Antibody variants against a universal stress protein

The target was a universal stress protein from Intrasporangiaceae, with the sequence: MIITSPSPPQTPSVRPVAPPEVVAGIVNDGSAAVVAQAAVRLARELGGRVRFVQVLPDGLDDHERADAEAATFGAALRALHGRPRVQATFEAPPGDARELLVRRSRLAMALVVGQDKPGEGAQHGVAAYCQANSGCRVLVVPAPDGR

The starting antibody Fv, numbered sequentially along each chain, was: VH: DVQLQESGPSLVKPSQTLSLTCSVTGDSITGTDWSWIRKFPGNRLEYMGYVSAVGGTVYNPSLKSRISITRDTSKNQYYLDLNSVTTEDTATYYCANWFGFYWGQGTLVTVSA VL: DIVLTQSPATLSVTPGNSVSLSCRASQSVRINLHWYQQKSHESPRLLIKAASTLNSGIPSRFSGSGSGTDFTLSINSVETEDFGMYFCQQLLSQPWTFGGGTKLEIK

A model of the two together, with the target as the first chain:
Amino acid sequence: MIITSPSPPQTPSVRPVAPPEVVAGIVNDGSAAVVAQAAVRLARELGGRVRFVQVLPDGLDDHERADAEAATFGAALRALHGRPRVQATFEAPPGDARELLVRRSRLAMALVVGQDKPGEGAQHGVAAYCQANSGCRVLVVPAPDGR
Amino acid sequence: DVQLQESGPSLVKPSQTLSLTCSVTGDSITGTDWSWIRKFPGNRLEYMGYVSAVGGTVYNPSLKSRISITRDTSKNQYYLDLNSVTTEDTATYYCANWFGFYWGQGTLVTVSA
Amino acid sequence: DIVLTQSPATLSVTPGNSVSLSCRASQSVRINLHWYQQKSHESPRLLIKAASTLNSGIPSRFSGSGSGTDFTLSINSVETEDFGMYFCQQLLSQPWTFGGGTKLEIK
Repeated sequence: MIITSPSPPQTPSVRPVAPPEVVAGIVNDGSAAVVAQAAVRLARELGGRVRFVQVLPDGLDDHERADAEAATFGAALRALHGRPRVQATFEAPPGDARELLVRRSRLAMALVVGQDKPGEGAQHGVAAYCQANSGCRVLVVPAPDGR
Repeated sequence: DVQLQESGPSLVKPSQTLSLTCSVTGDSITGTDWSWIRKFPGNRLEYMGYVSAVGGTVYNPSLKSRISITRDTSKNQYYLDLNSVTTEDTATYYCANWFGFYWGQGTLVTVSA
Repeated sequence: DIVLTQSPATLSVTPGNSVSLSCRASQSVRINLHWYQQKSHESPRLLIKAASTLNSGIPSRFSGSGSGTDFTLSINSVETEDFGMYFCQQLLSQPWTFGGGTKLEIK
């Protein structure tokens, strides 16, 4: 005979499992808007949320870094405003953003990143790194007009 | 709204190449990944592979030596080629988007002498 | 490959009754699991995304639960239009795989 204790009733708004999450790596290299838009669209289709992770290119001085951060944050905000409301969080990590993207992917349904620039190769590009190491499906968003 | 439509022959002889087209309307095929899936007699579904938004491919290893998925972005179409078919490849073939939100109607392909 | 085992293979039900369908994964797929319905002569229809999220346009009598290896699709008060095949699909590890299906039929 199996005897089980009754669980207390849960409210209909409580979910025991984390909601589906889309992680987006956004870079101020001409791709931030299209990546952010793709991530928000996918999160809406999944009924989930977006985690934006800013990815800063190497070699920025303090002024360039501030401009890049403002641009990527602006692209994320515009993507959220121009579409059905989607919950989002924003991260500007210290250290290697590619490793953070991979860590976040282990709890996500999808990881969205921009296409690597020509010549970056498999070891150095964000998309290549994520495709090799991600814990979930990776959507690589093509560049809007440049190669 | 997004629509997918499979087209191609309904009968293929053993050892030939099965070739199908998926026509996509209502969305650009460069915006996400696009898949082929098949359903065998007896209701078993098999994920065959996909072509990515940037043109790369990922295939089910059970098919890797025989399968090719390609696309033509100017026609908004993507394609399945399955080489060296046998009667065991008889199935209904579906195109679908990456997460299975949209599916085509399916096309039955019979492999028979 | 991750194997998804669906049970029962066939479930006979009188309309109005409630049922639960099981999908068990051979290893954890976290919440990366979808549920589909396929009626005769139709394409698969996405019911539940990410284990528990109801797809847009799907009646609220459908619900999904579970994470890791054990997943359940529940249909509260089955209607005649609900008869057909039900499949789970994992999307965590390539190759992405489907369960063998549960046939829901009228008793």

All structures and effects described here are model-based predictions, untested by experiment.

With tyrosine in place of heavy Phe99, the variant's predicted grip on the target was looser than before. In CDR-H3, phenylalanine had packed against target Leu42, Leu46, Met109 and Ala110. Tyrosine gained a hydrogen bond to the Met109 backbone but lost Leu42 and Ala110, suggesting that a hydroxyl fitted poorly in this nonpolar patch.

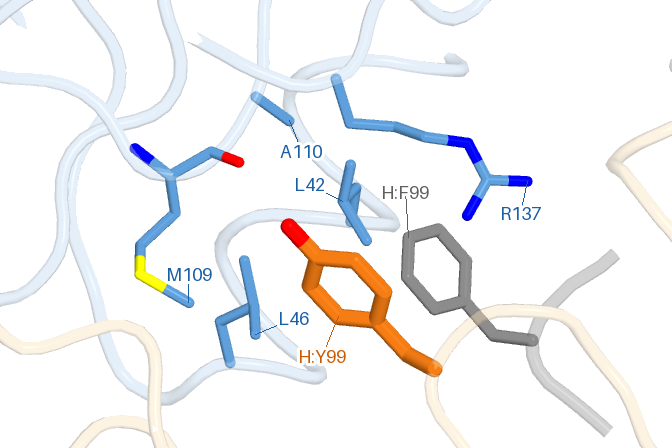
Tyrosine (orange) in place of heavy Phe99 (gray), with target Leu42, Leu46, Met109 and Ala110 in blue. The close-ups each come from a single predicted structure, whose polar contacts are dashed; the text goes by what most predictions agree on, which may be fewer bonds.

Tyrosine in place of heavy Phe101 was evaluated next, and was predicted to bind far more loosely than the parent sequence. This CDR-H3 ring had rested on Glu45 and Leu46 of a target helix. The variant could not be placed reliably on the target, so the cause was uncertain, though the added polarity may have been unwelcome.

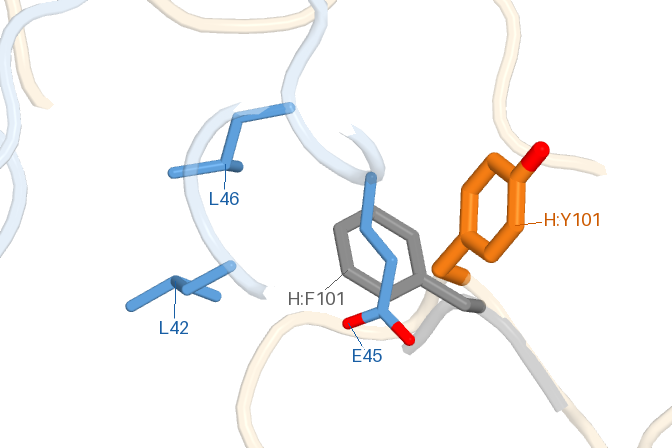
Tyrosine in place of heavy Phe101, with target Leu42, Glu45 and Leu46.

Tyrosine in place of heavy Trp98, methionine in place of heavy Phe101, tryptophan in place of light Ile31 and arginine in place of light Asn32 together rendered the binder far less potent in the prediction. Trp98 had covered target Leu42, Ala110 and the stretch from Arg137 to Leu139, while light Ile31 and Asn32 had met target Val17 and Met109. No dependable binding arrangement emerged, and no single mutation could be blamed.

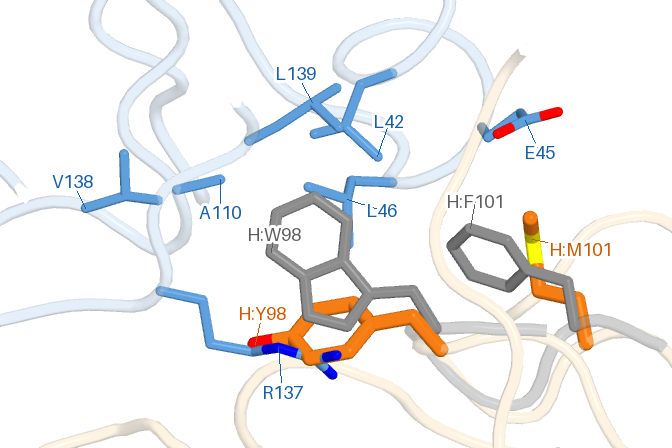
Tyrosine in place of heavy Trp98 and methionine in place of heavy Phe101, laid onto the earlier pose near target Leu42, Leu46 and Arg137.

Isoleucine in place of light Pro95 greatly boosted predicted affinity, and this variant became the parent sequence. Neither residue at this CDR-L3 position made steady contact with the target. Target Arg137, however, gained a hydrogen bond from heavy Tyr47 while losing a backbone hydrogen bond with heavy Trp98 and packing against light Trp96. Removing the rigid proline may have let the loop settle differently.

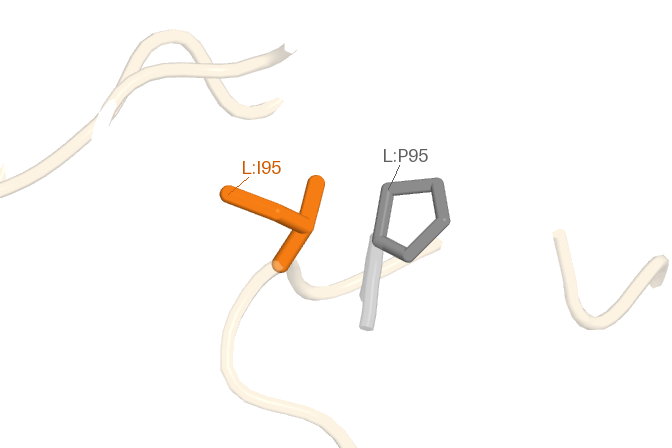
Isoleucine in place of light Pro95, with no target residue close enough to draw.

Asparagine in place of heavy Phe101 gave what was likely a poorer binder than the parent sequence. The ring had packed against target Leu42, Glu45 and Leu46, whereas asparagine only grazed Glu45. Light Lys49 gained packing on Glu45, apparently too little to make up for uncovering the leucines.

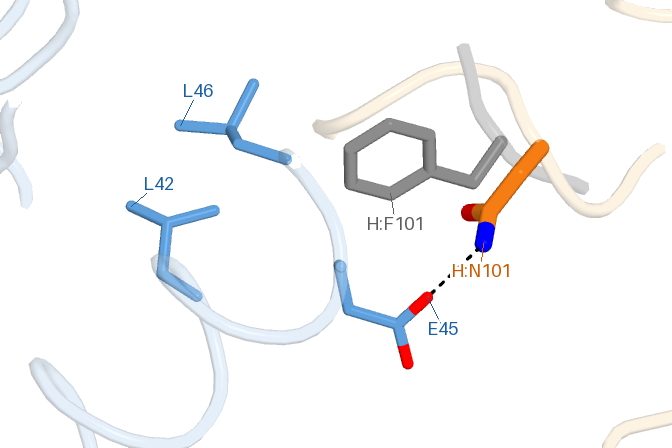
Asparagine in place of heavy Phe101, with target Leu42, Glu45 and Leu46.

The binder bearing leucine in place of heavy Phe99, methionine in place of light Ile31, serine in place of light Asn32 and isoleucine in place of light Ala50 was predicted to underperform the parent sequence badly. Leucine kept target Leu42 and Leu46 but no longer reached Met109 or Ala110. Light Met31 brushed target Val17, Ser32 stayed on Met109, and Ile50 added Leu46. Losing the ring was a plausible cause, though not an isolated one.

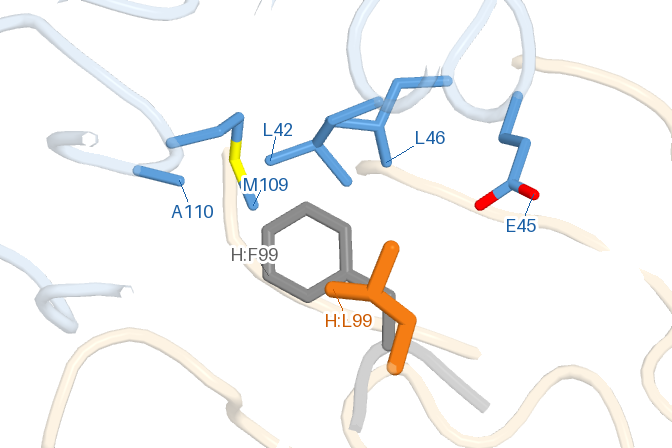
Leucine in place of heavy Phe99, with target Leu42, Leu46, Met109 and Ala110.

With tyrosine in place of heavy Phe99, asparagine in place of heavy Phe101, tyrosine in place of light Ile31 and leucine in place of light Ser93, the modelled grip was far looser. Light Tyr31 made new contacts, packing on target Pro20, Ala108 and Met109 and hydrogen bonding to the backbones of Glu21 and Leu107, while light Leu93 stayed peripheral. These gains did not rescue a variant whose heavy mutations both surrendered target Leu42 and had each been unfavorable alone.

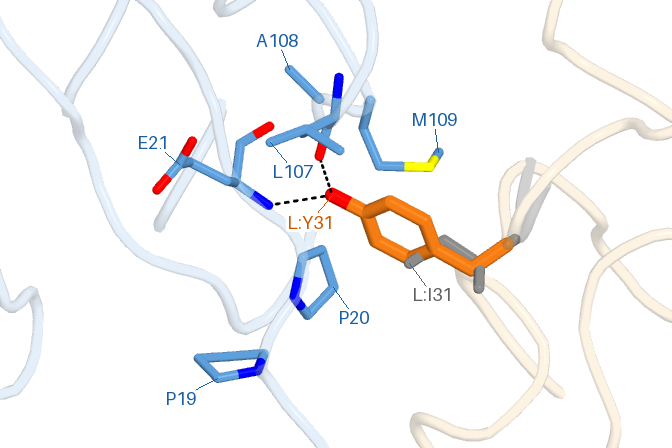
Tyrosine in place of light Ile31, with target Pro20, Glu21, Leu107, Ala108 and Met109.

The next variant had asparagine in place of heavy Gly31, isoleucine in place of heavy Val54, glycine in place of light Arg30 and arginine in place of light Thr53, and was predicted to bind about as tightly as the parent sequence. Heavy Asn31 skimmed target Arg41 and Leu139, and Ile54 kept valine's contacts with Gln115, Val140 and Pro142. Light Gly30 gave up arginine's hydrogen bonds to the target backbone, while Arg53 reached Pro19, Pro20 and the Gly47 backbone. Gains and losses may have cancelled, and the mutations were not kept.

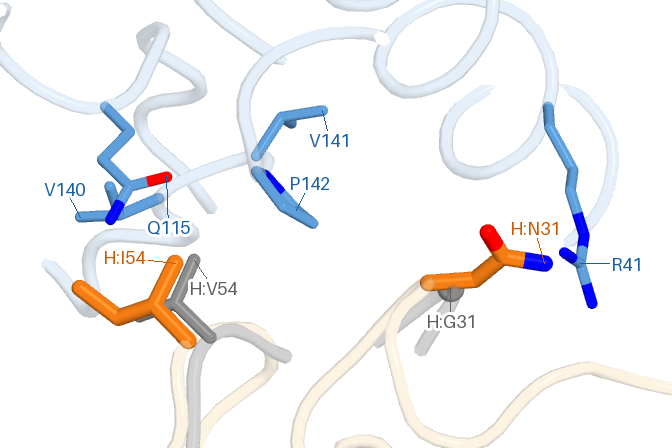
Isoleucine in place of heavy Val54 and asparagine in place of heavy Gly31, with target Arg41, Gln115, Val140 and Pro142.

Lysine in place of light Leu92 rendered the binder neither more nor less potent in the model, and was set aside. Leucine had only skirted target Gly135 to Arg137. Lysine bonded to the backbone of target Arg106, but light Arg30 lost that same partner and shifted to Leu107, so contacts seemed to be traded more than added.

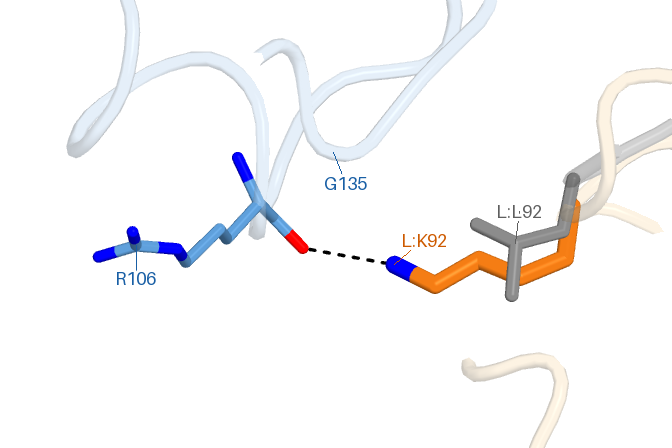
Lysine in place of light Leu92, with target Arg106 and Gly135.

Glycine in place of light Ser93 spared predicted affinity and was likewise not kept. Both residues had only glancing contact with target Arg137, so the serine hydroxyl probably contributed little.

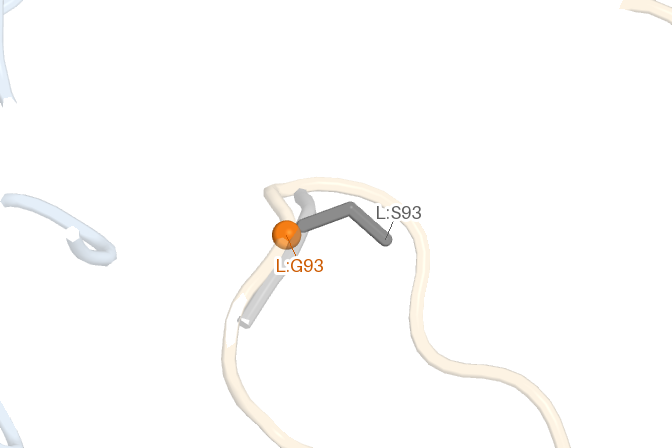
Glycine in place of light Ser93, with no target residue close enough to draw.

Asparagine in place of light Arg30 was likely on par with the parent sequence, which was retained. In CDR-L1, arginine had hydrogen bonded to the backbones of target Ser105, Arg106, Ala108 and Gly135. Asparagine only brushed Arg106 and Leu107, but light Asn32 took over the bond to Ala108. The network was apparently dispensable, perhaps because exposed hydrogen bonds compete with water.

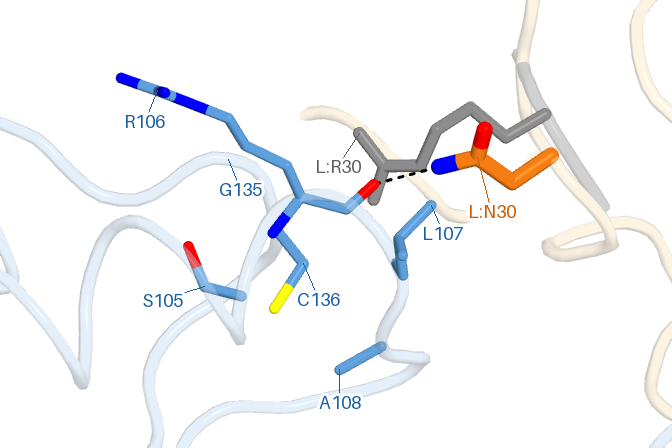
Asparagine in place of light Arg30, with target Ser105 to Ala108 and Gly135.

The binder bearing tyrosine in place of light Asn32 was predicted to fall far short of the parent sequence. Tyrosine added target Ala108 to the existing Met109 contact, while light Arg30 lost its bond to Gly135. That bond had already seemed expendable, so crowding by the ring was a more plausible explanation.

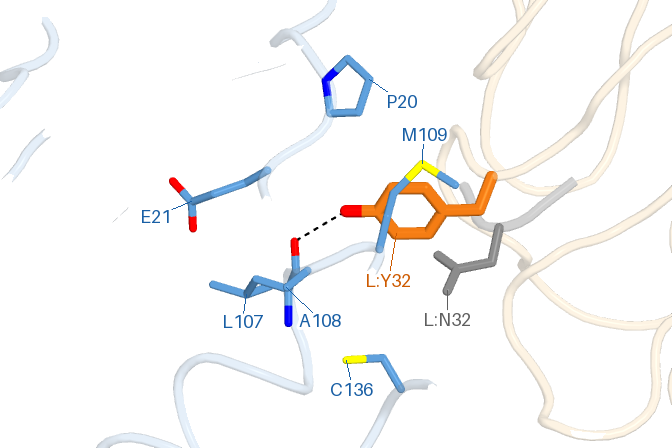
Tyrosine in place of light Asn32, with target Leu107, Ala108 and Met109.

With serine in place of heavy Gly31, glycine in place of both heavy Tyr50 and heavy Val54, and valine in place of light Ile31, the computed grip was looser. Heavy Ser31 gained a hydrogen bond to target Arg41, and light Val31 remained marginal. In CDR-H2, however, the glycines removed packing on target Arg137 and most of that on Gln115, Val140 and Pro142, and heavy Tyr47 lost its bond to Arg137. The missing side chains probably outweighed the new bond.

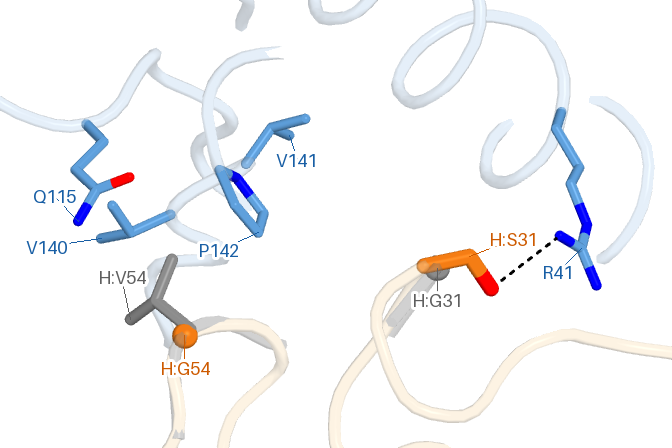
Glycine in place of heavy Val54 and serine in place of heavy Gly31, with target Arg41, Gln115, Val140 and Pro142.

Another variant combined threonine in place of heavy Asp27, isoleucine in place of heavy Phe99, isoleucine in place of light Arg30 and serine in place of light Thr53, and was predicted to be a far looser binder. It removed the acid that formed a salt bridge with target Arg41, along with the ring between target Leu42 and Met109. Either could have mattered, but the modelled complex was too uncertain to interpret.

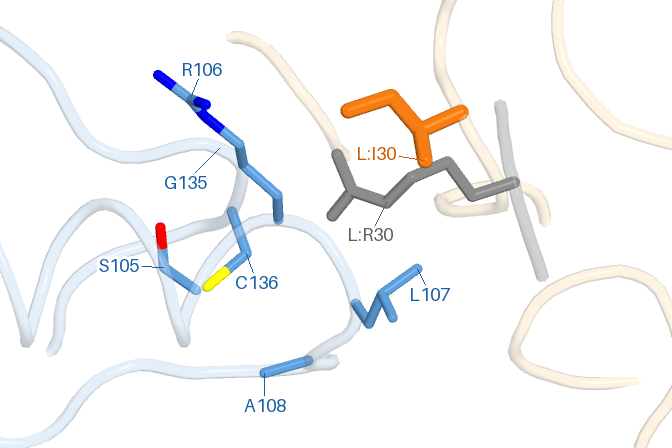
Isoleucine in place of light Arg30, with target Ser105 to Ala108 and Gly135.

Proline in place of light Ala50 rendered the binder less potent in the prediction. Proline kept alanine's packing on target Pro20 and Met109 and added Leu46, so the contacts did not explain the loss. It may have strained the CDR-L2 backbone.

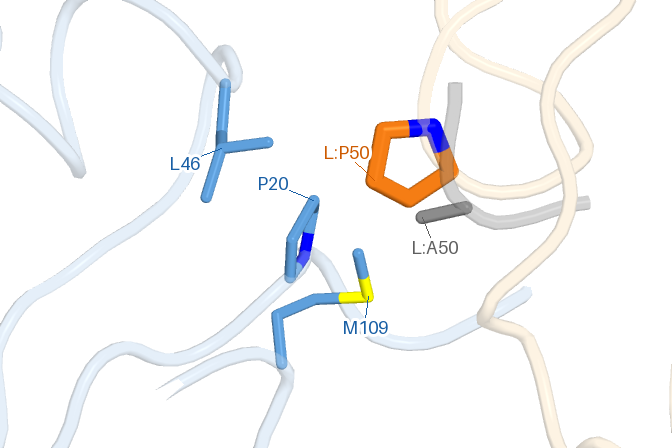
Proline in place of light Ala50, with target Pro20, Leu46 and Met109.

Asparagine in place of heavy Gly31, isoleucine in place of heavy Val54, asparagine in place of light Arg30 and valine in place of light Thr53 together boosted predicted affinity, giving a new parent sequence. Light Val53 packed on target Pro20, which threonine had scarcely met, and light Asn30 bonded to the Arg106 backbone. Light Asn32 gained a bond to target Ala108 and light Leu92 packed on Cys136, although heavy Tyr47 lost its bond to Arg137. The heavy mutations made the same contacts as in their earlier, neutral combination, and Asn30 alone had been neutral. Nonpolar valine against proline was therefore an appealing explanation, but it was never tried alone.

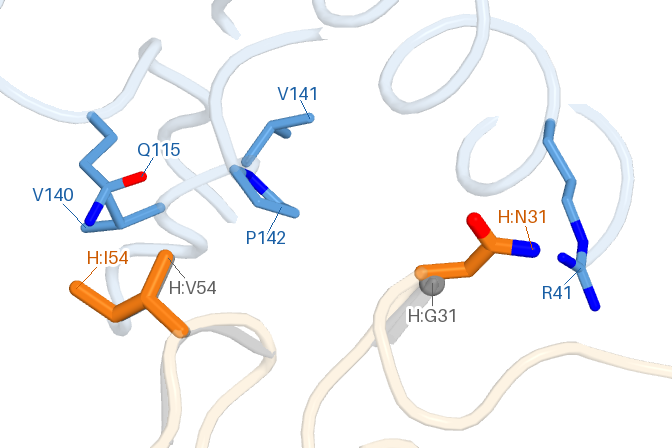
Isoleucine in place of heavy Val54 and asparagine in place of heavy Gly31, with target Arg41, Gln115, Val140 and Pro142.

Phenylalanine in place of light Trp96 gave what was likely a better binder than the parent sequence, and was kept. Tryptophan had by then been only in slight contact with target Arg137, whereas phenylalanine packed against it. The smaller ring probably sat more comfortably beside the arginine, whose charged group interacts well with aromatic faces.

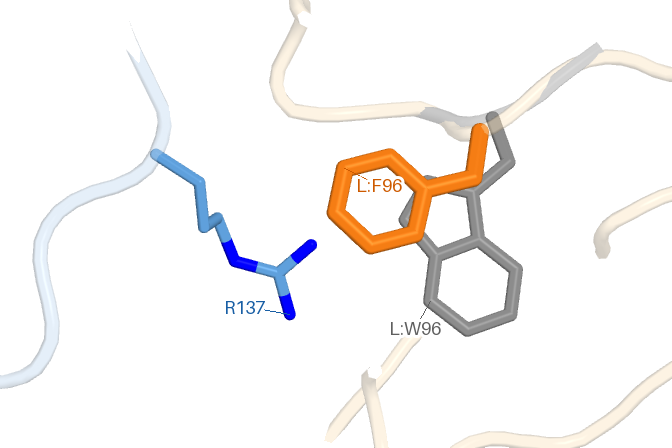
Phenylalanine in place of light Trp96, with target Arg137.

That variant was the best overall, with a confidently modelled interface and far better predicted binding than the start. It carried heavy Asn31 and Ile54 and light Asn30, Val53, Ile95 and Phe96, in the sequence: VH: DVQLQESGPSLVKPSQTLSLTCSVTGDSITNTDWSWIRKFPGNRLEYMGYVSAIGGTVYNPSLKSRISITRDTSKNQYYLDLNSVTTEDTATYYCANWFGFYWGQGTLVTVSA VL: DIVLTQSPATLSVTPGNSVSLSCRASQSVNINLHWYQQKSHESPRLLIKAASVLNSGIPSRFSGSGSGTDFTLSINSVETEDFGMYFCQQLLSQIFTFGGGTKLEIK

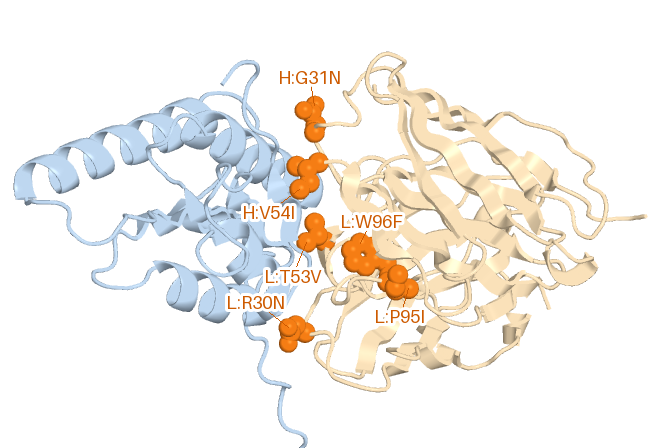
The final complex, with the target pale blue, the binder pale orange and the side chains that differ from the start as orange spheres.

Taken together, the predictions favored phenylalanines at heavy 99 and 101 over the nonpolar patch formed by target Leu42, Leu46, Met109 and Ala110, with heavy Trp98, never changed alone, spanning Leu42, Arg137 and Leu139. In the final model, target Arg137 was met by heavy Tyr50, light Phe96 and a salt bridge from heavy Asp33, and target Arg41 paired with heavy Asp27. Modest nonpolar side chains suited the edges, with heavy Ile54 on target Val140 and Pro142, and light Ala50 and Val53 on target Pro20. Compact asparagines at light 30 and 32 sufficed for the target backbone at Arg106 and Ala108, and isoleucine was strongly preferred to proline at light 95 despite making no steady contact. The predictions disfavored polar replacements for either heavy phenylalanine, a bulky ring at light 32, proline at light 50 and, less certainly, stripping CDR-H2 side chains down to glycine.